Designing a minibinder against Endonuclease III

The target is Endonuclease III from Thermofilum adornatum, a member of a family of DNA repair enzymes. The site combines hydrophobic side chains from helices and loops with several charged ones, and the binder is a helical protein of 67 residues.

Target sequence: MQKIAEAIKPAGLYAQKSQAIKSLALFLMENYGCQIELLLKQGPEKVKEELGKIRGIGSKTIDVLLANYGYPVLPIDTHVKRTSIRIGLAPPGSYEKMQAHLHKVFSPEKRLEAHLYLIKLGRTFCLPRNPKCNVCPVSALCCYYKNKPQK

Starting binder: QSEFSLAEAIFIILSLLIAKPDNYGLSDEDKEKAEELLEKLRNSDDIDEVIEEAMEFLKSIGFDPFN

Predicted complex (target, then binder):
């Protein structure tokens, strides 16, 4: 339980999602001896196949687990989605299609850093409402900013 | 939470240039330089020198986002 909670803490599934954590723990107890590492080492496709069926465990949670284990995946949360669409790094689409576009943009070794920086950009400048484009450090290259009526 | 740093901004800018060079009119040489700078940014112990080099590069290709 504690080891699983630590692994998913970056995904934001702490106290509010205790039912999903319990389901994951039961799954691991029954199949992997409570050792999530035994599943994780089998690769991202196997992990997605097995964990994707657990109620309350979505693609972002799985990808955060994969990324923290060391697989080169870029998890997409609401900040990454908003910033990547606005800048022009990926068109709007499904989680999987947007991730594929972002994986073409960011090489495998850079994907976790890109994830973290895009989140920070979205929390600091590229806000959901009234984004601070005038002071955004990437505005010179941003499709959203370039297409604003007054720039 | 820490402020969004200049290094973080340069990381995103260089990554975008590398991924979509045609959108920004980059030559193959400019793309290679951007890739070199991005690797230095990730690996260098002297980050301030890399930032200065990156800012000079961005200015030289017409992308001066900070000054």
């Amino acid at each position: 339980m504690q080891k699983i909670a630590e692994a998913i803490k970056p995904a934001g599934l702490y106290a509010q999602k205790s039912q999903a954590i319990k389901s994951l723990a039961l799954f691991l107890m029954e199949n992997y001896g409570c050792q999530i590492e035994l599943l994780l080492k089998q690769g991202p496709e196997k992990v997605k196949e097995e964990l994707g069926k657990i109620r309350g465990i979505g693609s972002k949670t799985i990808d955060v687990l994969l990324a923290n284990y060391g697989y080169p995946v870029l998890p997409i949360d609401t900040h990454v989605k908003r910033t990547s669409i606005r800048i022009g790094l990926a068109p709007p689409g499904s989680y999987e299609k947007m991730q594929a576009h972002l994986h073409k943009v960011f090489s495998p070794e850079k994907r976790l850093e890109a994830h973290l920086y895009l989140i920070k950009l979205g929390r600091t400048f590229c806000l959901p409402r009234n984004p601070k484009c005038n002071v955004c450090p990437v505005s010179a290259l941003c499709c959203y900013y370039k297409n604003k009526p007054q720039k | 939470q820490s402020e969004f740093s200049l290094a973080e901004a340069i990381f995103i800018i260089l990554s975008l240039l590398i991924a979509k060079p045609d959108n920004y009119g980059l030559s193959d040489e400019d793309k290679e330089k951007a890739e070199e700078l991005l690797e230095k940014l990730r690996n260098s112990d002297d980050i301030d020198e890399v930032i200065e080099e990156a800012m000079e590069f961005l200015k030289s290709i017409g992308f001066d986002p900070f000054n």

All structures and binding effects here are computed from modelled interfaces, and none is measured. Each variant is built on the current lead, initially the starting binder, and compared with it. Swaps always refer to binder residues.

Q: Binder loop residue S2 grazes target K120, and I13 in helix 1 rests on target V138 and L141. What does S2P+I13Q do?

A: Predicted affinity is about the same, so neither swap is kept. P2 settles against K120, while Q13 retains the old contacts and hydrogen-bonds to the backbone of target P137. That bond may offset the cost of placing an amide on a hydrophobic patch.

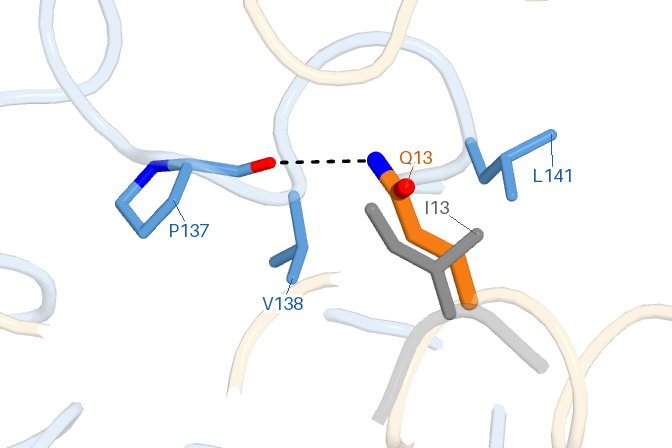
I13Q beside target P137, V138 and L141, with the old side chain gray, the new one orange and target residues blue. Each close-up shows one of several predicted models, with close polar atoms joined by dashes; a bond that most other predictions lack is treated as absent in the text.

Q: A19 in helix 1 lies against target V105. How does A19L fare?

A: It is expected to reduce affinity and is dropped. The model cannot place this variant reliably, so its contacts are unknown. Leucine may need more room than this spot offers.

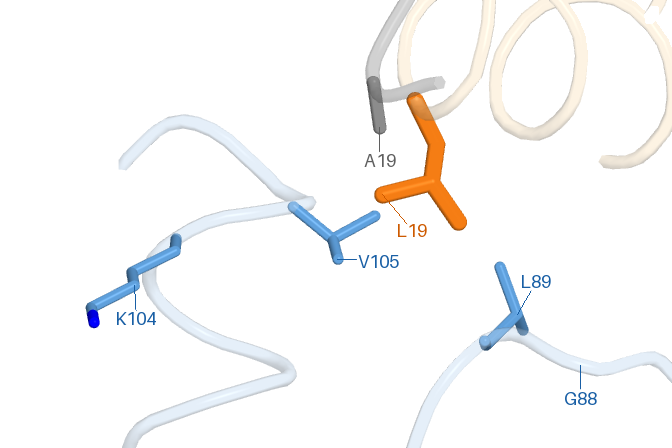
A19L with target G88, L89, K104 and V105.

Q: I13 still meets target V138 and L141. What follows from I13L?

A: Predicted affinity is much higher, and this variant becomes the current lead. L13 touches the same residues, so the contacts alone do not explain the gain. Leucine branches farther from the backbone and favors helices more than isoleucine does, which may give a better fit.

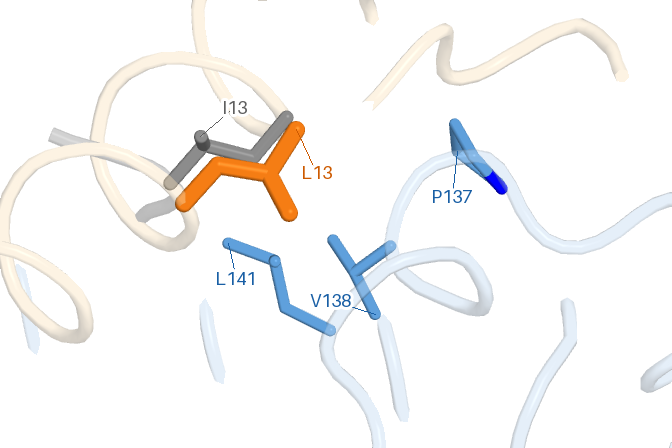
I13L with target P137, V138 and L141.

Q: F4, in the binder's opening loop, spreads across target Y117, K120, L121, T124, F125 and P137. What about F4M?

A: The swap is expected to enhance affinity and is carried forward. M4 keeps only Y117, K120 and L121. Elsewhere, hydrogen bonds from binder E3 to target K120 and binder K20 to target G88 disappear, as does a close approach of like charges between binder R42 and target K110. Flexible methionine may sit more comfortably than a rigid ring despite touching less.

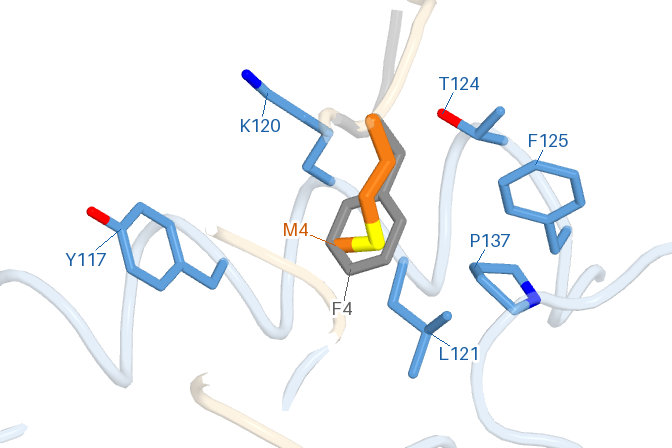
F4M among target Y117, K120, L121, T124, F125 and P137.

Q: S15 in helix 1 sits against target F106. What is the effect of S15N?

A: The variant is far less likely to bind, by the model, and is discarded. N15 still meets F106, but contacts between binder I12 and target L121 and between binder L16 and target I87 vanish, along with the salt bridge from binder E39 to target K110. Binder F11 gains K110 and binder K20 regains its bond to G88. In this lead, the larger side chain may nudge the helix out of place.

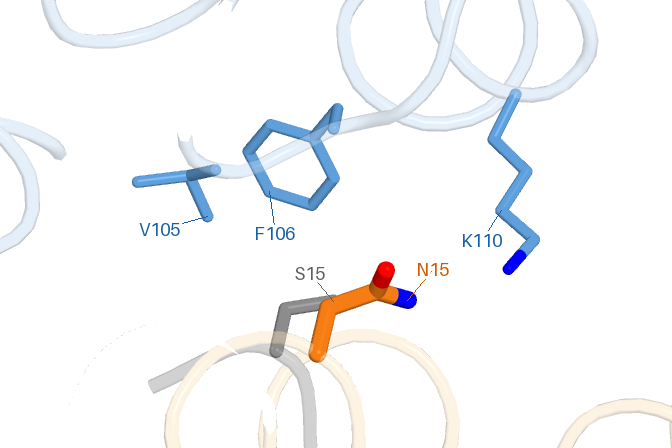
S15N with target V105, F106 and K110.

Q: I10 is also in helix 1 but has no lasting contact with the target. Does I10L matter?

A: Predicted affinity is essentially unchanged, and I10 stays. Leucine does not engage the target either, which probably explains why the swap that mattered at position 13 does little here.

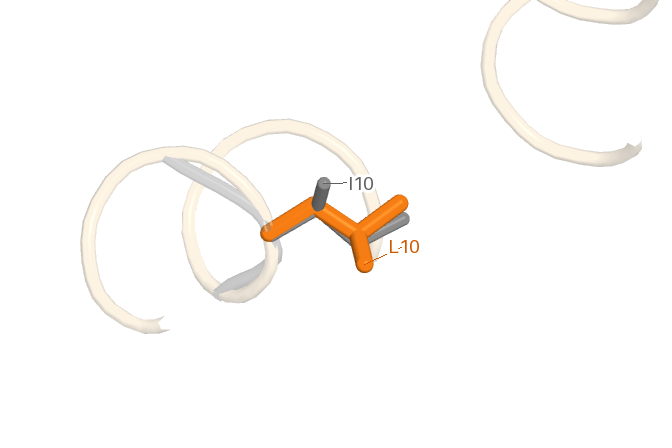
I10L, with no target residue close enough to draw.

Q: L16 in helix 1 contacts target I87 and L89, while loop residue P65 skims target P137 and A140. How does L16V+P65L compare?

A: Predicted affinity is lower, so the current lead stands. V16 touches L89 and L141 but no longer I87, and L65 only brushes P137. Shorter valine may leave a gap beside I87, though either swap could be responsible.

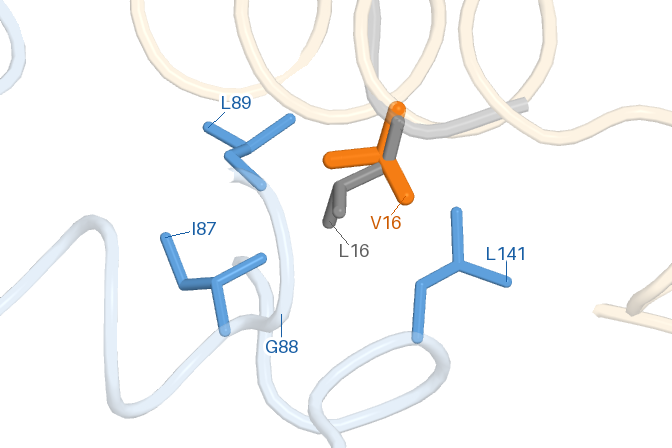
L16V with target I87, G88, L89 and L141.

Q: E8 in helix 1 lies along target Y117 and forms a salt bridge with target K120, and L16 meets I87 and L89. What happens with E8Q+L16I?

A: The pair is expected to reduce affinity and is set aside. Neutral Q8 stays against Y117 and K120 but cannot make the salt bridge. Like valine, I16 trades I87 for L141, and binder I12 also loses L121. The missing charge, the altered branching or both could account for the decline.

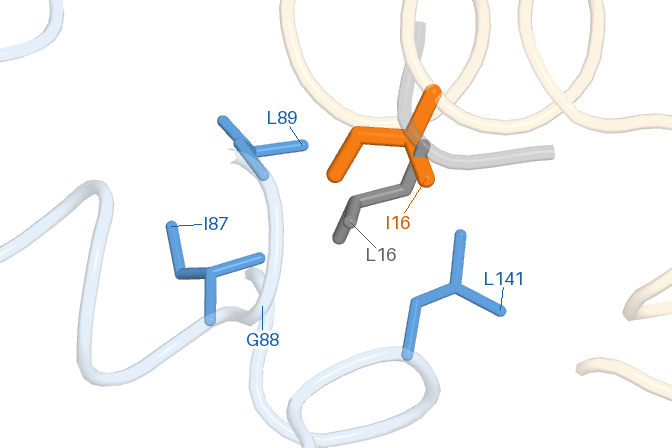
L16I with target I87, G88, L89 and L141.

Q: Loop residue D64 only grazes target A140. What does reversing its charge with D64R do?

A: The variant is about as likely to bind, by the model, and is not adopted. R64 has the same faint contact, so charge here seems to matter little.

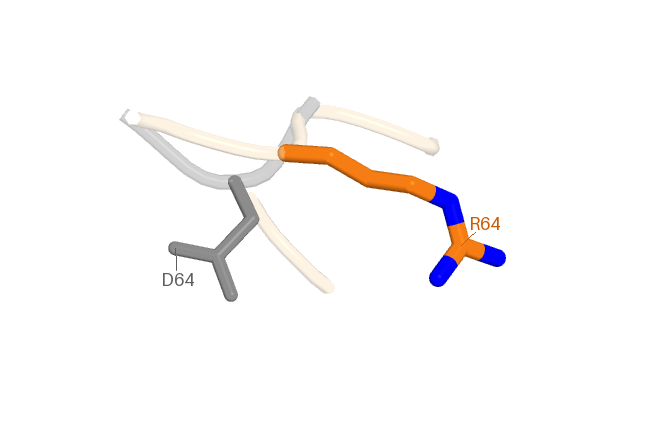
D64R, with no target residue near enough to show.

Q: E3, in the opening loop, lightly touches target K120 and T124. How does E3G turn out?

A: Predicted affinity holds level, and E3 remains. Glycine has the same glancing contacts, suggesting that the glutamate side chain contributes little.

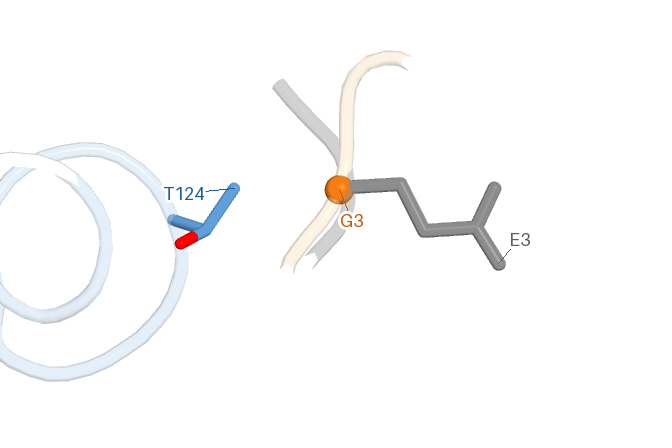
E3G near target T124.

Q: Loop residue Y24 rests on target L141 and hydrogen-bonds to its backbone. E39 in helix 2 pairs with target K110 but also lies near the like charge of target E109. What comes of Y24D+E39I?

A: Predicted affinity is much lower, and both swaps are rejected. No dependable bound structure emerges. Aspartate lacks tyrosine's reach and ring, and isoleucine cannot form a salt bridge, so either loss could matter.

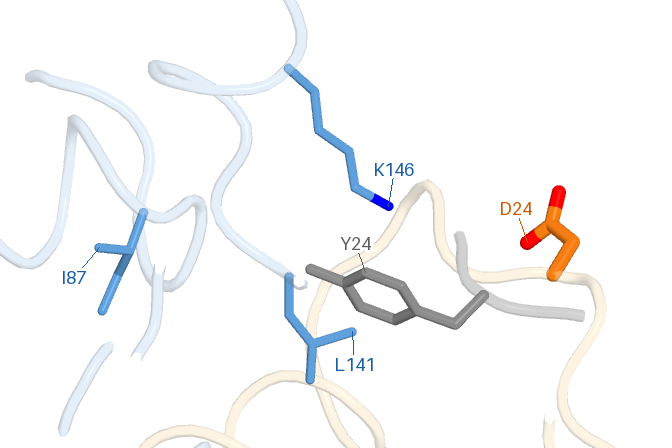
Y24D laid onto the earlier design's pose, with target I87, L141 and K146.

Q: K20, in the loop after helix 1, brushes target G88, L89 and H101, and P65 skims P137 and A140. What about K20F+P65V?

A: This pair is expected to enhance affinity and joins I13L and F4M in the current lead. F20 lies against target L89 and V105, while V65 stays marginal. Binder F11 gains K110, M4 loses K120 and I12 loses L121. The ring's cover of hydrophobic surface is a plausible cause, but neither swap is tested alone.

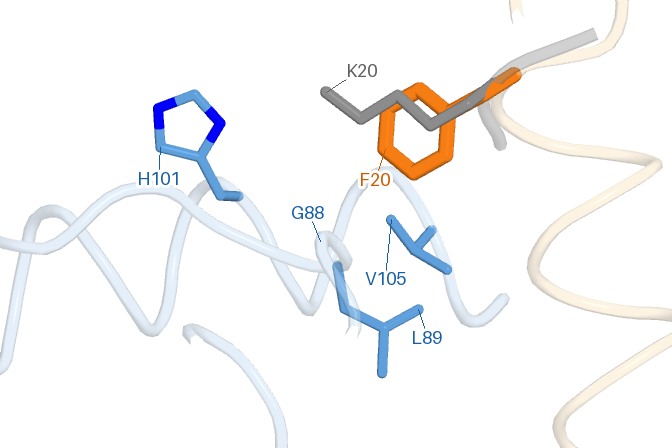
K20F with target G88, L89, H101 and V105.

Q: F20 now covers L89 and V105. R42 in helix 2 touches target K110, hydrogen-bonds to the backbone of E109 and forms a salt bridge with E113. How does F20V+R42A do?

A: It is less likely to bind, by the model, so F20 and R42 stay. V20 merely grazes G88, and A42 makes no persistent contact. Added contacts at binder M4 and I12 apparently do not compensate for losing both the hydrophobic cover and the polar bonds.

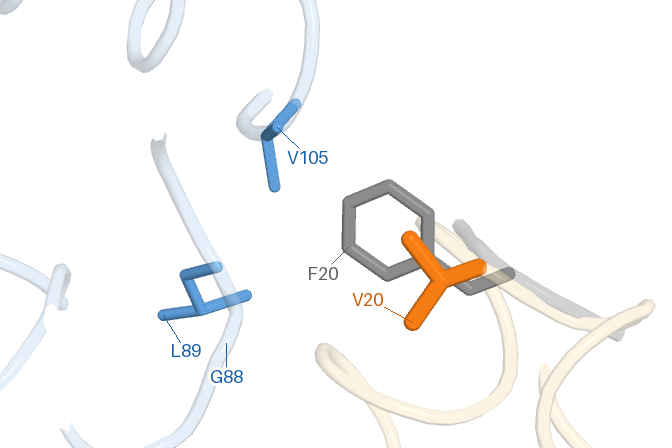
F20V with target G88, L89 and V105.

Q: In the current lead, E3 just brushes target K120. What does E3G do in this setting?

A: Again predicted affinity hardly moves, and the swap is left out. G3 skims K120 and T124, consistent with a position on the fringe of the interface.

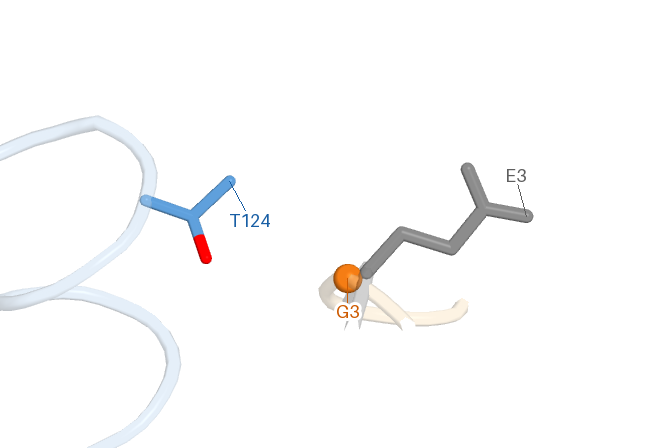
E3G in the lead carrying F20, near target T124.

Q: E52 in helix 3 makes no regular contact with the target. What is the result of E52R?

A: Predicted affinity is similar, and the current lead is retained. Binder F66 picks up target P137, but R52 itself stays clear of the target, probably too far away for its charge to count.

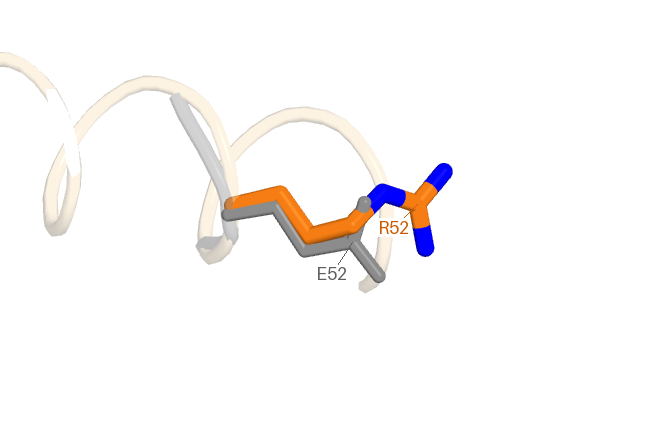
E52R, with no target residue within drawing range.

Q: S15 sits against target F106, and L16 against I87 and L89. How does S15N+L16K fare?

A: The variant is about equally likely to bind, by the model, and is not carried forward. N15 keeps F106, while K16 lies along L89 and hydrogen-bonds to the backbones of I87 and L141. Binder Y24 loses its own bond to L141. Lysine's new bonds may offset the penalty seen with S15N alone, but the lead has since acquired F20 and V65, which could also change how asparagine fits.

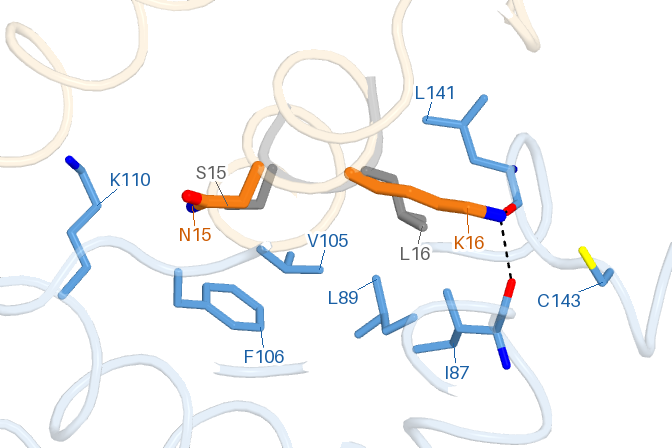
S15N+L16K with target I87, L89, V105, F106, K110 and L141.

Q: With S15 still against target F106, what does S15R do?

A: It is expected to reduce affinity sharply and is dropped. The model finds no trustworthy placement. Arginine is much larger than either serine or asparagine, so crowding is plausible, as is repulsion from nearby target K110.

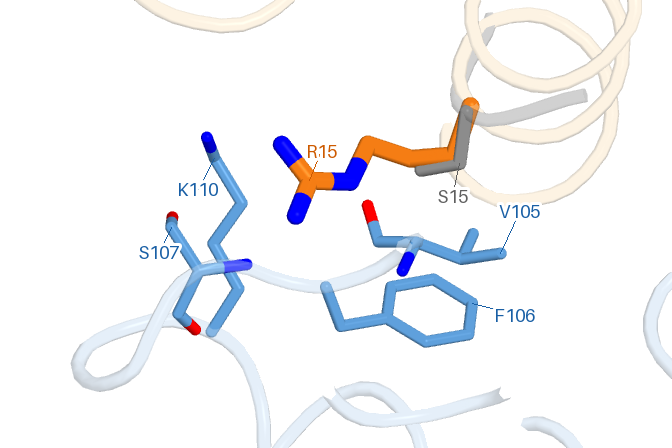
S15R laid onto the earlier design's pose, with target V105, F106, S107 and K110.

Q: L16 contacts target I87 and L89, and A19 contacts target V105. What follows from L16P+A19S?

A: Predicted affinity is far lower, and neither swap is kept. P16 touches L89, V105 and L141 but loses I87, while S19 keeps V105 and hydrogen-bonds to the backbones of K104 and V105. Binder F20 shifts from L89 toward K104, L17 leaves L141, and Y24 loses its hydrogen bond. Proline may distort helix 1, though serine's share cannot be separated.

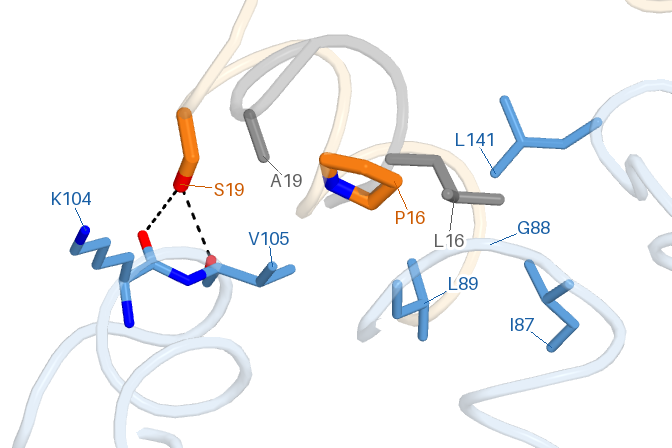
L16P+A19S with target I87, G88, L89, K104, V105 and L141.

The best design overall carries F4M+I13L+K20F+P65V. Its predicted affinity is much higher than that of the starting binder, and its interface is modelled with confidence.

Final binder: QSEMSLAEAIFILLSLLIAFPDNYGLSDEDKEKAEELLEKLRNSDDIDEVIEEAMEFLKSIGFDVFN

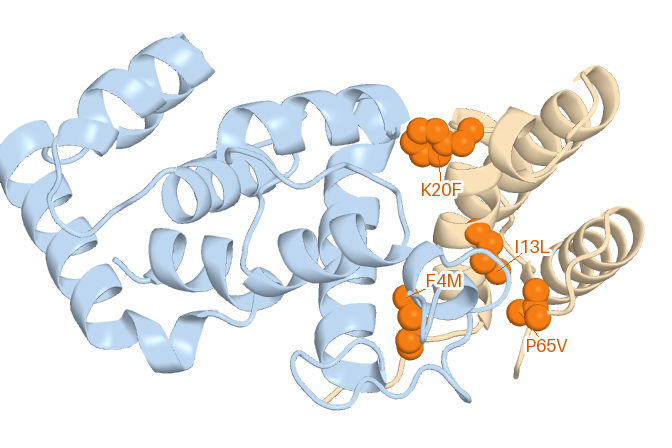
The final complex, with the target pale blue, the binder pale orange and side chains that differ from the start as orange spheres.

The predictions favor a binder whose first helix lays a hydrophobic face across the site. Binder F11 meets target F106, A114 and Y117, A9 meets P137, I12 meets Y117, L118 and V138, and L17 meets L141. The clearest preferences are leucine at 13, against V138 and L141, and methionine over phenylalanine at 4, against Y117 and L121. Leucine at 16 beside I87 and L89 and phenylalanine at 20 over L89 and V105 also appear suitable, although that evidence comes from paired swaps.

Around this core, the predictions support keeping binder E8 paired with target K120, R42 with E113 and the E109 backbone, and Y24 with L141, again on paired evidence. Small residues are the safer choice at 15 and 19, facing F106 and V105. The changes to avoid are arginine at 15, asparagine there on its own, leucine at 19, and probably valine, isoleucine or proline at 16. The swaps tried at peripheral positions 3, 10, 52 and 64 leave predicted affinity about where it was.